# Substitutions in a nanobody designed against a bacterial TUDOR domain protein

The target was the hypervirulence associated protein TUDOR domain-containing protein from Micrococcaceae.

Target sequence: MSLSKGTPVEWNTPQGTTHGKIVQKKVSDFELDGHTHRASQDEPLYVVESAKTGARAAHKASALTVKE

Starting nanobody, numbered sequentially: EVQLVESGGGLVQPGGSLRLSCAASGRISLDSWMGWYRQAPGKGRELVAGIALYVGDTGYADSVKGRFTISRDNAKNTLYLQMNSLRPEDTAVYYCAFRQSVETGVVIRTYDYWGQGTLVTVSS

Computed backbone of the complex, before any changes:
């Protein structure tokens, strides 16, 4: 399964399951809204954007479910 | 730099309909999100509906699913909320919101913009 930019995905939040899209794959450390996220080529993170709220979060591939 | 102006609020009977509009001006990136929040007296501001501008994907609060529809006219930078089957608990000030994320180097930061609000009152 490809986890490229624009891929529709679902994931869990404390407020329940949300959906949206992958906006970026990160393979090095970065900051998202004041929080440092550690990423590497071996352990990449995917920045996702909720269609509900527009909020962005960073997740490993295992936390994302691809929606077609 | 982004300005949002809501309109379309008013008084309506239960079961009625209203259509809210939000005119956006300034520089709007297609990689942005727009949506509607509402705040009833004595309560916090809560999500109503959102739309991701690039792909048109939408999301709704459970309390409004099936009754409200968010949509956008890309040519006019105008966001709409069609509210049907209105109930007294829908009474609130409705705010248009615009959310844009900006990446500079290794930093991604989200910016929020809000309108002034438009009052919707659902009462007999």
């Amino acid at each position: 399964m490809s986890l490229s930019k624009g891929t529709p995905v679902e994931w869990n939040t404390p407020q329940g399951t949300t959906h949206g899209k992958i906006v970026q794959k990160k393979v090095s450390d970065f900051e998202l809204d004041g929080h440092t996220h550690r990423a590497s080529q071996d352990e990449p993170l995917y920045v996702v954007e909720s269609a509900k709220t527009g909020a962005r979060a960073a997740h490993k591939a295992s936390a994302l479910t691809v929606k077609e | 730099e982004v300005q949002l102006v809501e309109s379309g609020g008013g008084l309506v009977q239960p079961g009625g309909s209203l259509r809210l509009s939000c005119a956006a001006s300034g520089r709007i990136s297609l990689d942005s999100w727009m949506g509607w929040y509402r705040q009833a007296p004595g309560k916090g501001r809560e999500l109503v509906a959102g739309i991701a501008l690039y792909v048109g994907d939408t999301g709704y609060a459970d309390s409004v699913k099936g009754r409200f529809t968010i949509s956008r006219d890309n040519a006019k930078n105008t966001l709409y909320l069609q509210m049907n089957s209105l109930r007294p608990e829908d009474t609130a000030v409705y705010y248009c919101a615009f959310r844009q994320s900006v990446e500079t180097g290794v930093v991604i930061r989200t910016y929020d913009y809000w309108g002034q609000g438009t009052l919707v009152t659902v009462s007999s």

All structures and effects on binding reported here were computed predictions, not measurements.

1. The first candidate combined W33→D in CDR1 with R99→N in CDR3. W33 had hydrogen-bonded to the backbone of target A51 and lain against target K52, T53 and G54, while R99 had bonded to the T53 backbone and touched G54. Predicted binding fell steeply, and no reliable complex emerged. The shorter side chains probably left this target loop uncovered, though their effects could not be separated.

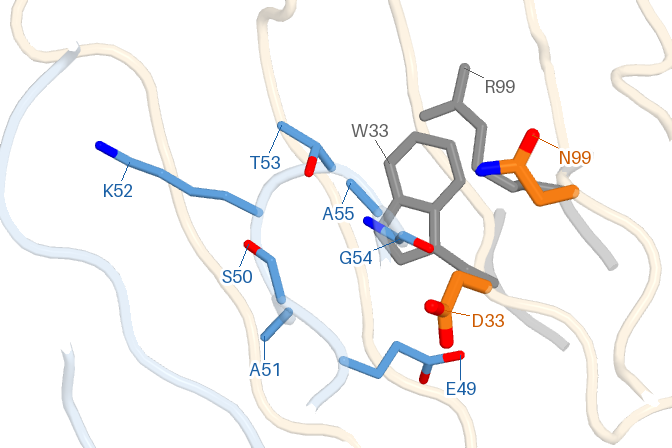
W33→D and R99→N near target A51 to G54, overlaid on the parent's pose, with old side chains gray, new ones orange and target residues blue. These views use one predicted model apiece and draw its polar contacts as dashes; the text goes by what most predictions agree on, which may be fewer bonds.

2. R109→G removed a CDR3 side chain that only grazed target D33. Here the substitution sharply lowered predicted binding and left the binder's placement uncertain. So slight a contact did not explain the loss. Glycine may have loosened CDR3, or the positive charge may have mattered near the target's acidic E31 and D33.

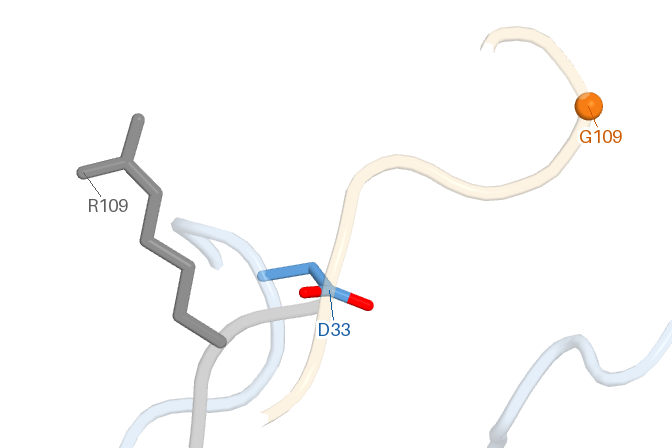
R109→G beside target D33, overlaid on the parent's pose.

3. E103→R and T110→V both lay in CDR3. E103 had formed a hydrogen bond with target Q24 and a salt bridge with target K26, and T110 had bonded to target D33 through both backbone and side chain. This candidate fell far short of the parent in the prediction, with no dependable binding mode. Either change could have been responsible, since arginine would repel K26 and valine lacks threonine's hydroxyl.

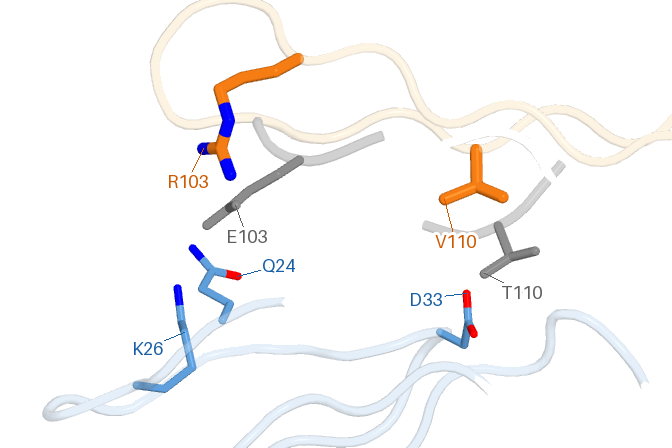
E103→R and T110→V with target Q24, K26 and D33, overlaid on the parent's pose.

4. V106→N altered a CDR3 residue whose backbone paired with that of target E31. Predicted binding rose, and the candidate became the parent. Asparagine kept the pairing and added packing against target F30, while binder D31 gained a backbone hydrogen bond to target R56. The unbranched residue may have fitted more easily beside this target strand.

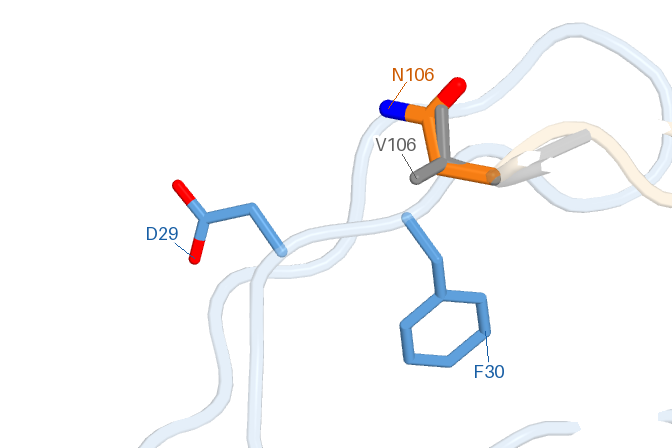
V106→N beside target D29 and F30.

5. V55→T changed a CDR2 residue resting against target K21. Here modelled binding held about steady, and the parent was kept. Threonine, similar in shape to valine, made the same contact, so its hydroxyl apparently added little. Binder D31 exchanged its backbone bond to target R56 for a salt bridge.

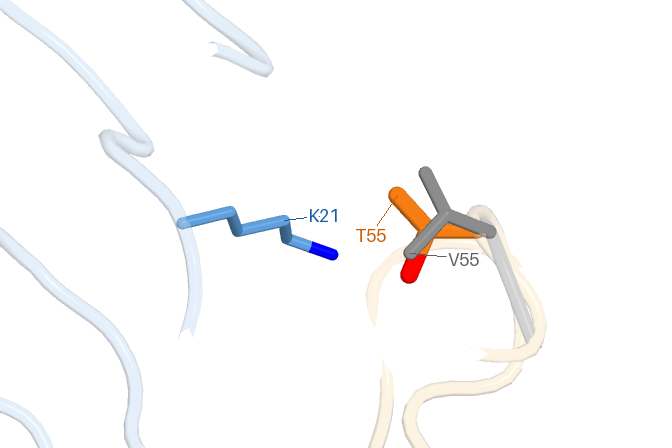
V55→T beside target K21.

6. G50→Q in CDR2 accompanied R99→K in CDR3. G50 had lightly brushed target A51 and K52, and R99 had bonded to the backbone of target T53. The pair was predicted to bind far worse than the parent and could not be placed with confidence. Glutamine may have crowded the loop, or lysine, despite its charge, may have failed to reproduce arginine's hydrogen bonding.

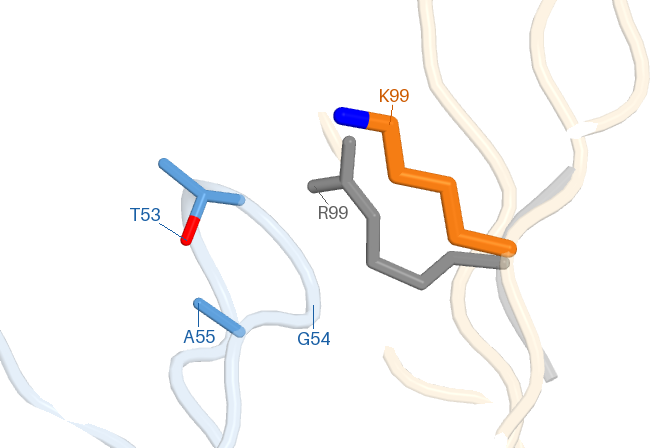
R99→K near target T53, G54 and A55, overlaid on the parent's pose.

7. T58→Q and G59→E changed neighbors in CDR2. The T58 backbone had bonded to target H19, and G59 had made glancing contact with target H19, A51 and K52. Expected binding dropped steeply, with no trustworthy pose. A long side chain in place of glycine may have obstructed close approach, but neither substitution was tested alone.

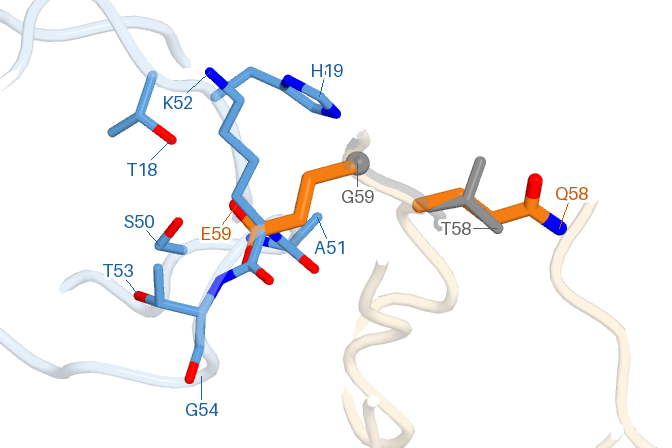
T58→Q and G59→E near target H19, A51 and K52, overlaid on the parent's pose.

8. D57→L in CDR2 was paired with I108→R in CDR3. D57 had touched target A51, while I108 had nestled against target F30 and L32 and paired its backbone with target E31 and D33. Here predicted binding declined. L57 lay against target P8, G20 and K21 instead. R108 kept the backbone bonds and the L32 contact and bonded to target Q24, but lost F30. Placing a charge on this hydrophobic patch was one plausible cost.

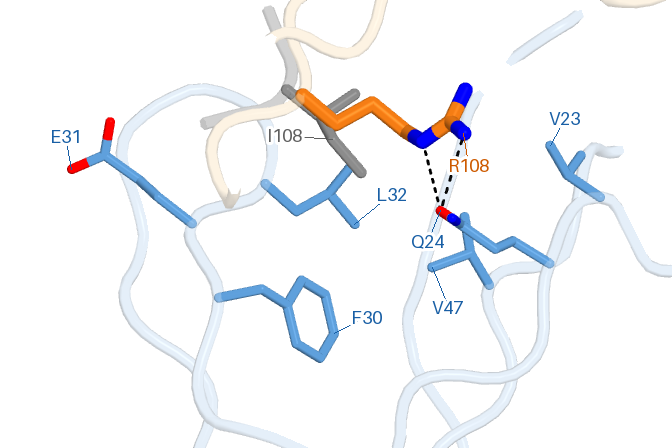
I108→R among target Q24, F30, E31 and L32.

9. D57→H in CDR2 came with V107→N in CDR3, replacing residues that had leaned on target A51 and E31, respectively. The candidate trailed the parent badly in the prediction and found no convincing orientation. These modest contacts offered little explanation, although valine's preference for an extended backbone may have supported the strand pairing on either side of it.

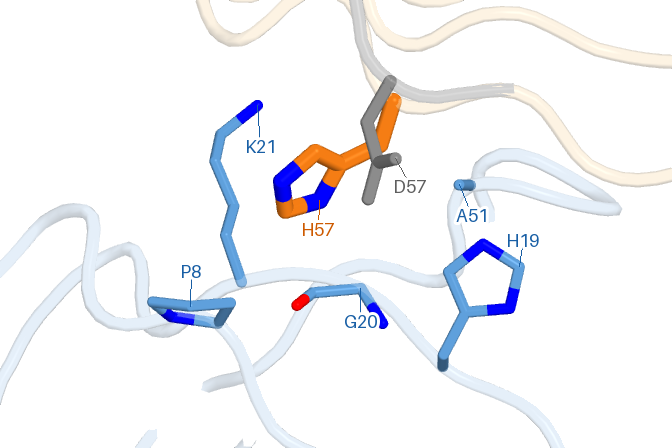
D57→H near target H19, K21 and A51, overlaid on the parent's pose.

10. G50→S and T58→K both fell in CDR2, where G50 had skimmed target A51 and K52 and the T58 backbone had bonded to target H19. Computed binding fell far, and the complex was poorly defined. Even serine may have been too large at position 50, or the added lysine may have been repelled by target K52.

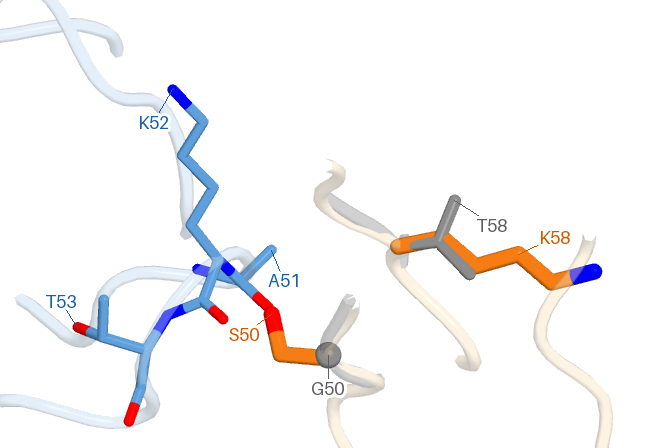
T58→K and G50→S near target A51, K52 and T53, overlaid on the parent's pose.

11. A52→L and Y54→D also lay in CDR2. A52 had scarcely reached target K21 and E49, and Y54 had rested on K21. Here predicted binding rose greatly, and the candidate became the parent. L52 packed against target G20, K21, E49 and A51, and D54 formed a salt bridge with K21. Binder D31 lost its bond to target R56 and bridged to target K5 and K21, although it also approached the like-charged E49. Fuller packing and complementary charge probably contributed, in unknown proportions.

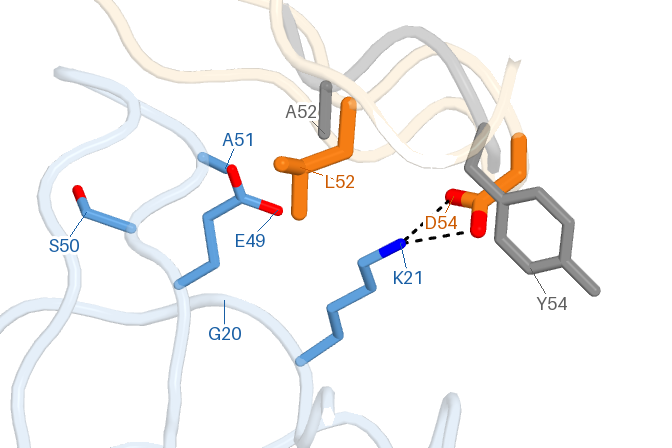
A52→L and Y54→D with target G20, K21, E49 and A51.

12. T110→H replaced the CDR3 threonine that bonded to target D33 through backbone and side chain. This candidate underperformed the parent in modelled binding. Histidine kept both bonds, and CDR2 gained some packing, but binder I108 lost target F30 and binder R109 lost a salt bridge the parent made with target E31. The larger ring may have nudged its neighbors out of position.

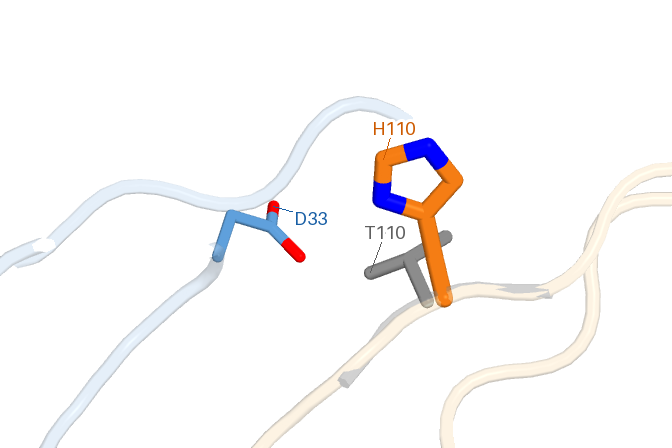
T110→H beside target D33.

13. N106→D put a charge on the CDR3 residue that touched target F30 and paired with the backbone of target E31. Predicted binding was essentially unchanged, and the parent stayed. Aspartate made the same contacts, suggesting that shape mattered more than charge at this position.

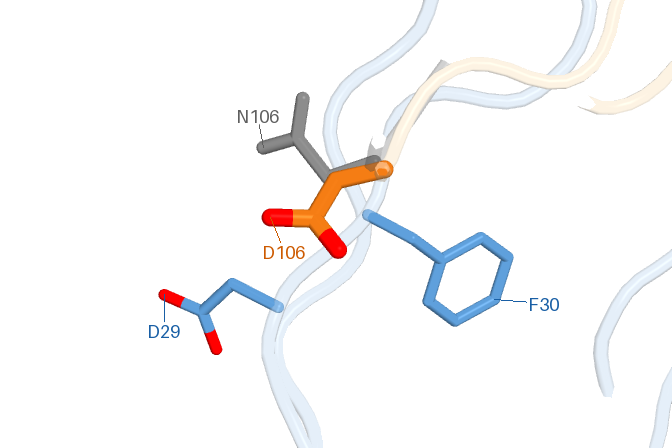
N106→D beside target D29 and F30.

14. D57→E in CDR2 was combined with N106→D. In this parent, D57 had hydrogen-bonded to target H19 and touched target A51, while N106 had contacted target F30 and E31. Here computed binding decreased. Both positions kept their contacts, and E57 added packing on H19 and a salt bridge to target K67. However, binder D31 lost target K5 and binder I108 lost F30. Because N106→D alone had been neutral, the longer glutamate was the likelier cause, perhaps by shifting the binder.

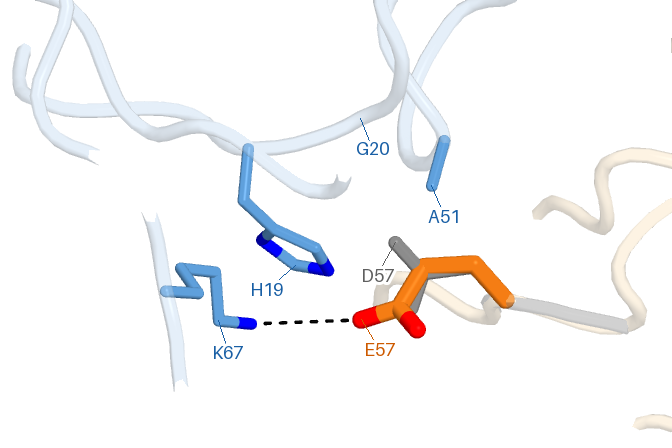
D57→E with target H19, G20, A51 and K67.

15. W33→E in CDR1 was joined by N106→H in CDR3. W33 had covered target A51 to G54 and bonded to the A51 backbone, and N106 had met target F30 and E31. The candidate was expected to bind far worse than the parent, and no credible pose was found. Loss of the broad indole ring was a likely cause, as in the first candidate, though histidine may have contributed.

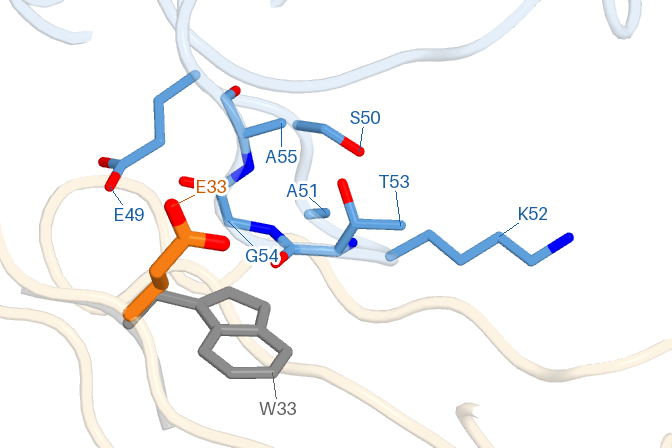
W33→E near target A51 to G54, overlaid on the parent's pose.

16. T58→F in CDR2 accompanied I108→H in CDR3. T58 had bonded through its backbone to target H19, and I108 had packed against target F30 and L32 while pairing with the target backbone. Predicted binding dropped sharply, although these contacts all survived. H108 gained a hydrogen bond to target K26, binder E103 switched its salt bridge from K26 to target R56, and binder D31 lost target K5. Histidine may have competed for K26, but the contacts did not fully explain so large a decline.

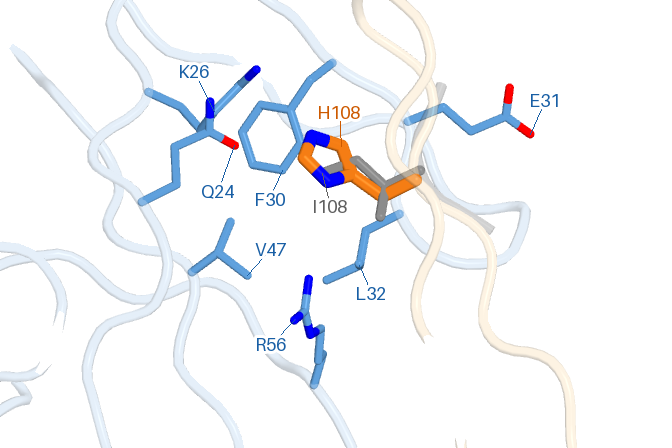
I108→H among target K26, F30, L32 and R56.

The best design was candidate 11, which carried V106→N, A52→L and Y54→D. It had a confidently modelled interface and was predicted to bind far better than the starting nanobody.

Final sequence: EVQLVESGGGLVQPGGSLRLSCAASGRISLDSWMGWYRQAPGKGRELVAGILLDVGDTGYADSVKGRFTISRDNAKNTLYLQMNSLRPEDTAVYYCAFRQSVETGNVIRTYDYWGQGTLVTVSS

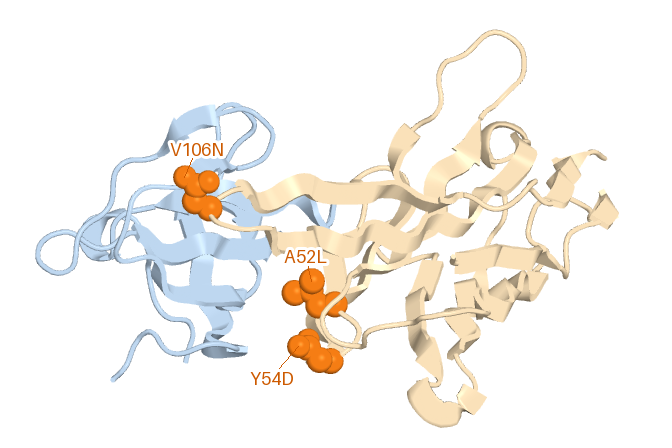
The final complex, with the target pale blue, the binder pale orange and the side chains that differed from the start as orange spheres.

The predictions favored a binder that engaged three parts of this target. Over the target's A51 to G54 loop, they favored the broad ring of W33 and the backbone-bonding R99, with glycines retained at binder positions 50 and 59. Around target K21, they favored hydrophobic L52 together with acidic D54 and D31, while valine or threonine served at position 55. Nearby, short D57 and the T58 backbone held target H19. Along target F30 to D33, they favored a backbone-paired CDR3 with asparagine or aspartate at 106, V107, aliphatic I108, R109 and compact T110, supported by E103 against target K26 and S101 against target R56.

The clearest substitutions to avoid were glycine at 109, histidine at 110 and probably glutamate at 57. Replacements at binder positions 33, 50, 58, 59, 99, 103, 107 and 108 were also disfavored, but only as members of pairs. A new hydrogen bond or salt bridge did not ensure a predicted gain when established contacts were lost elsewhere.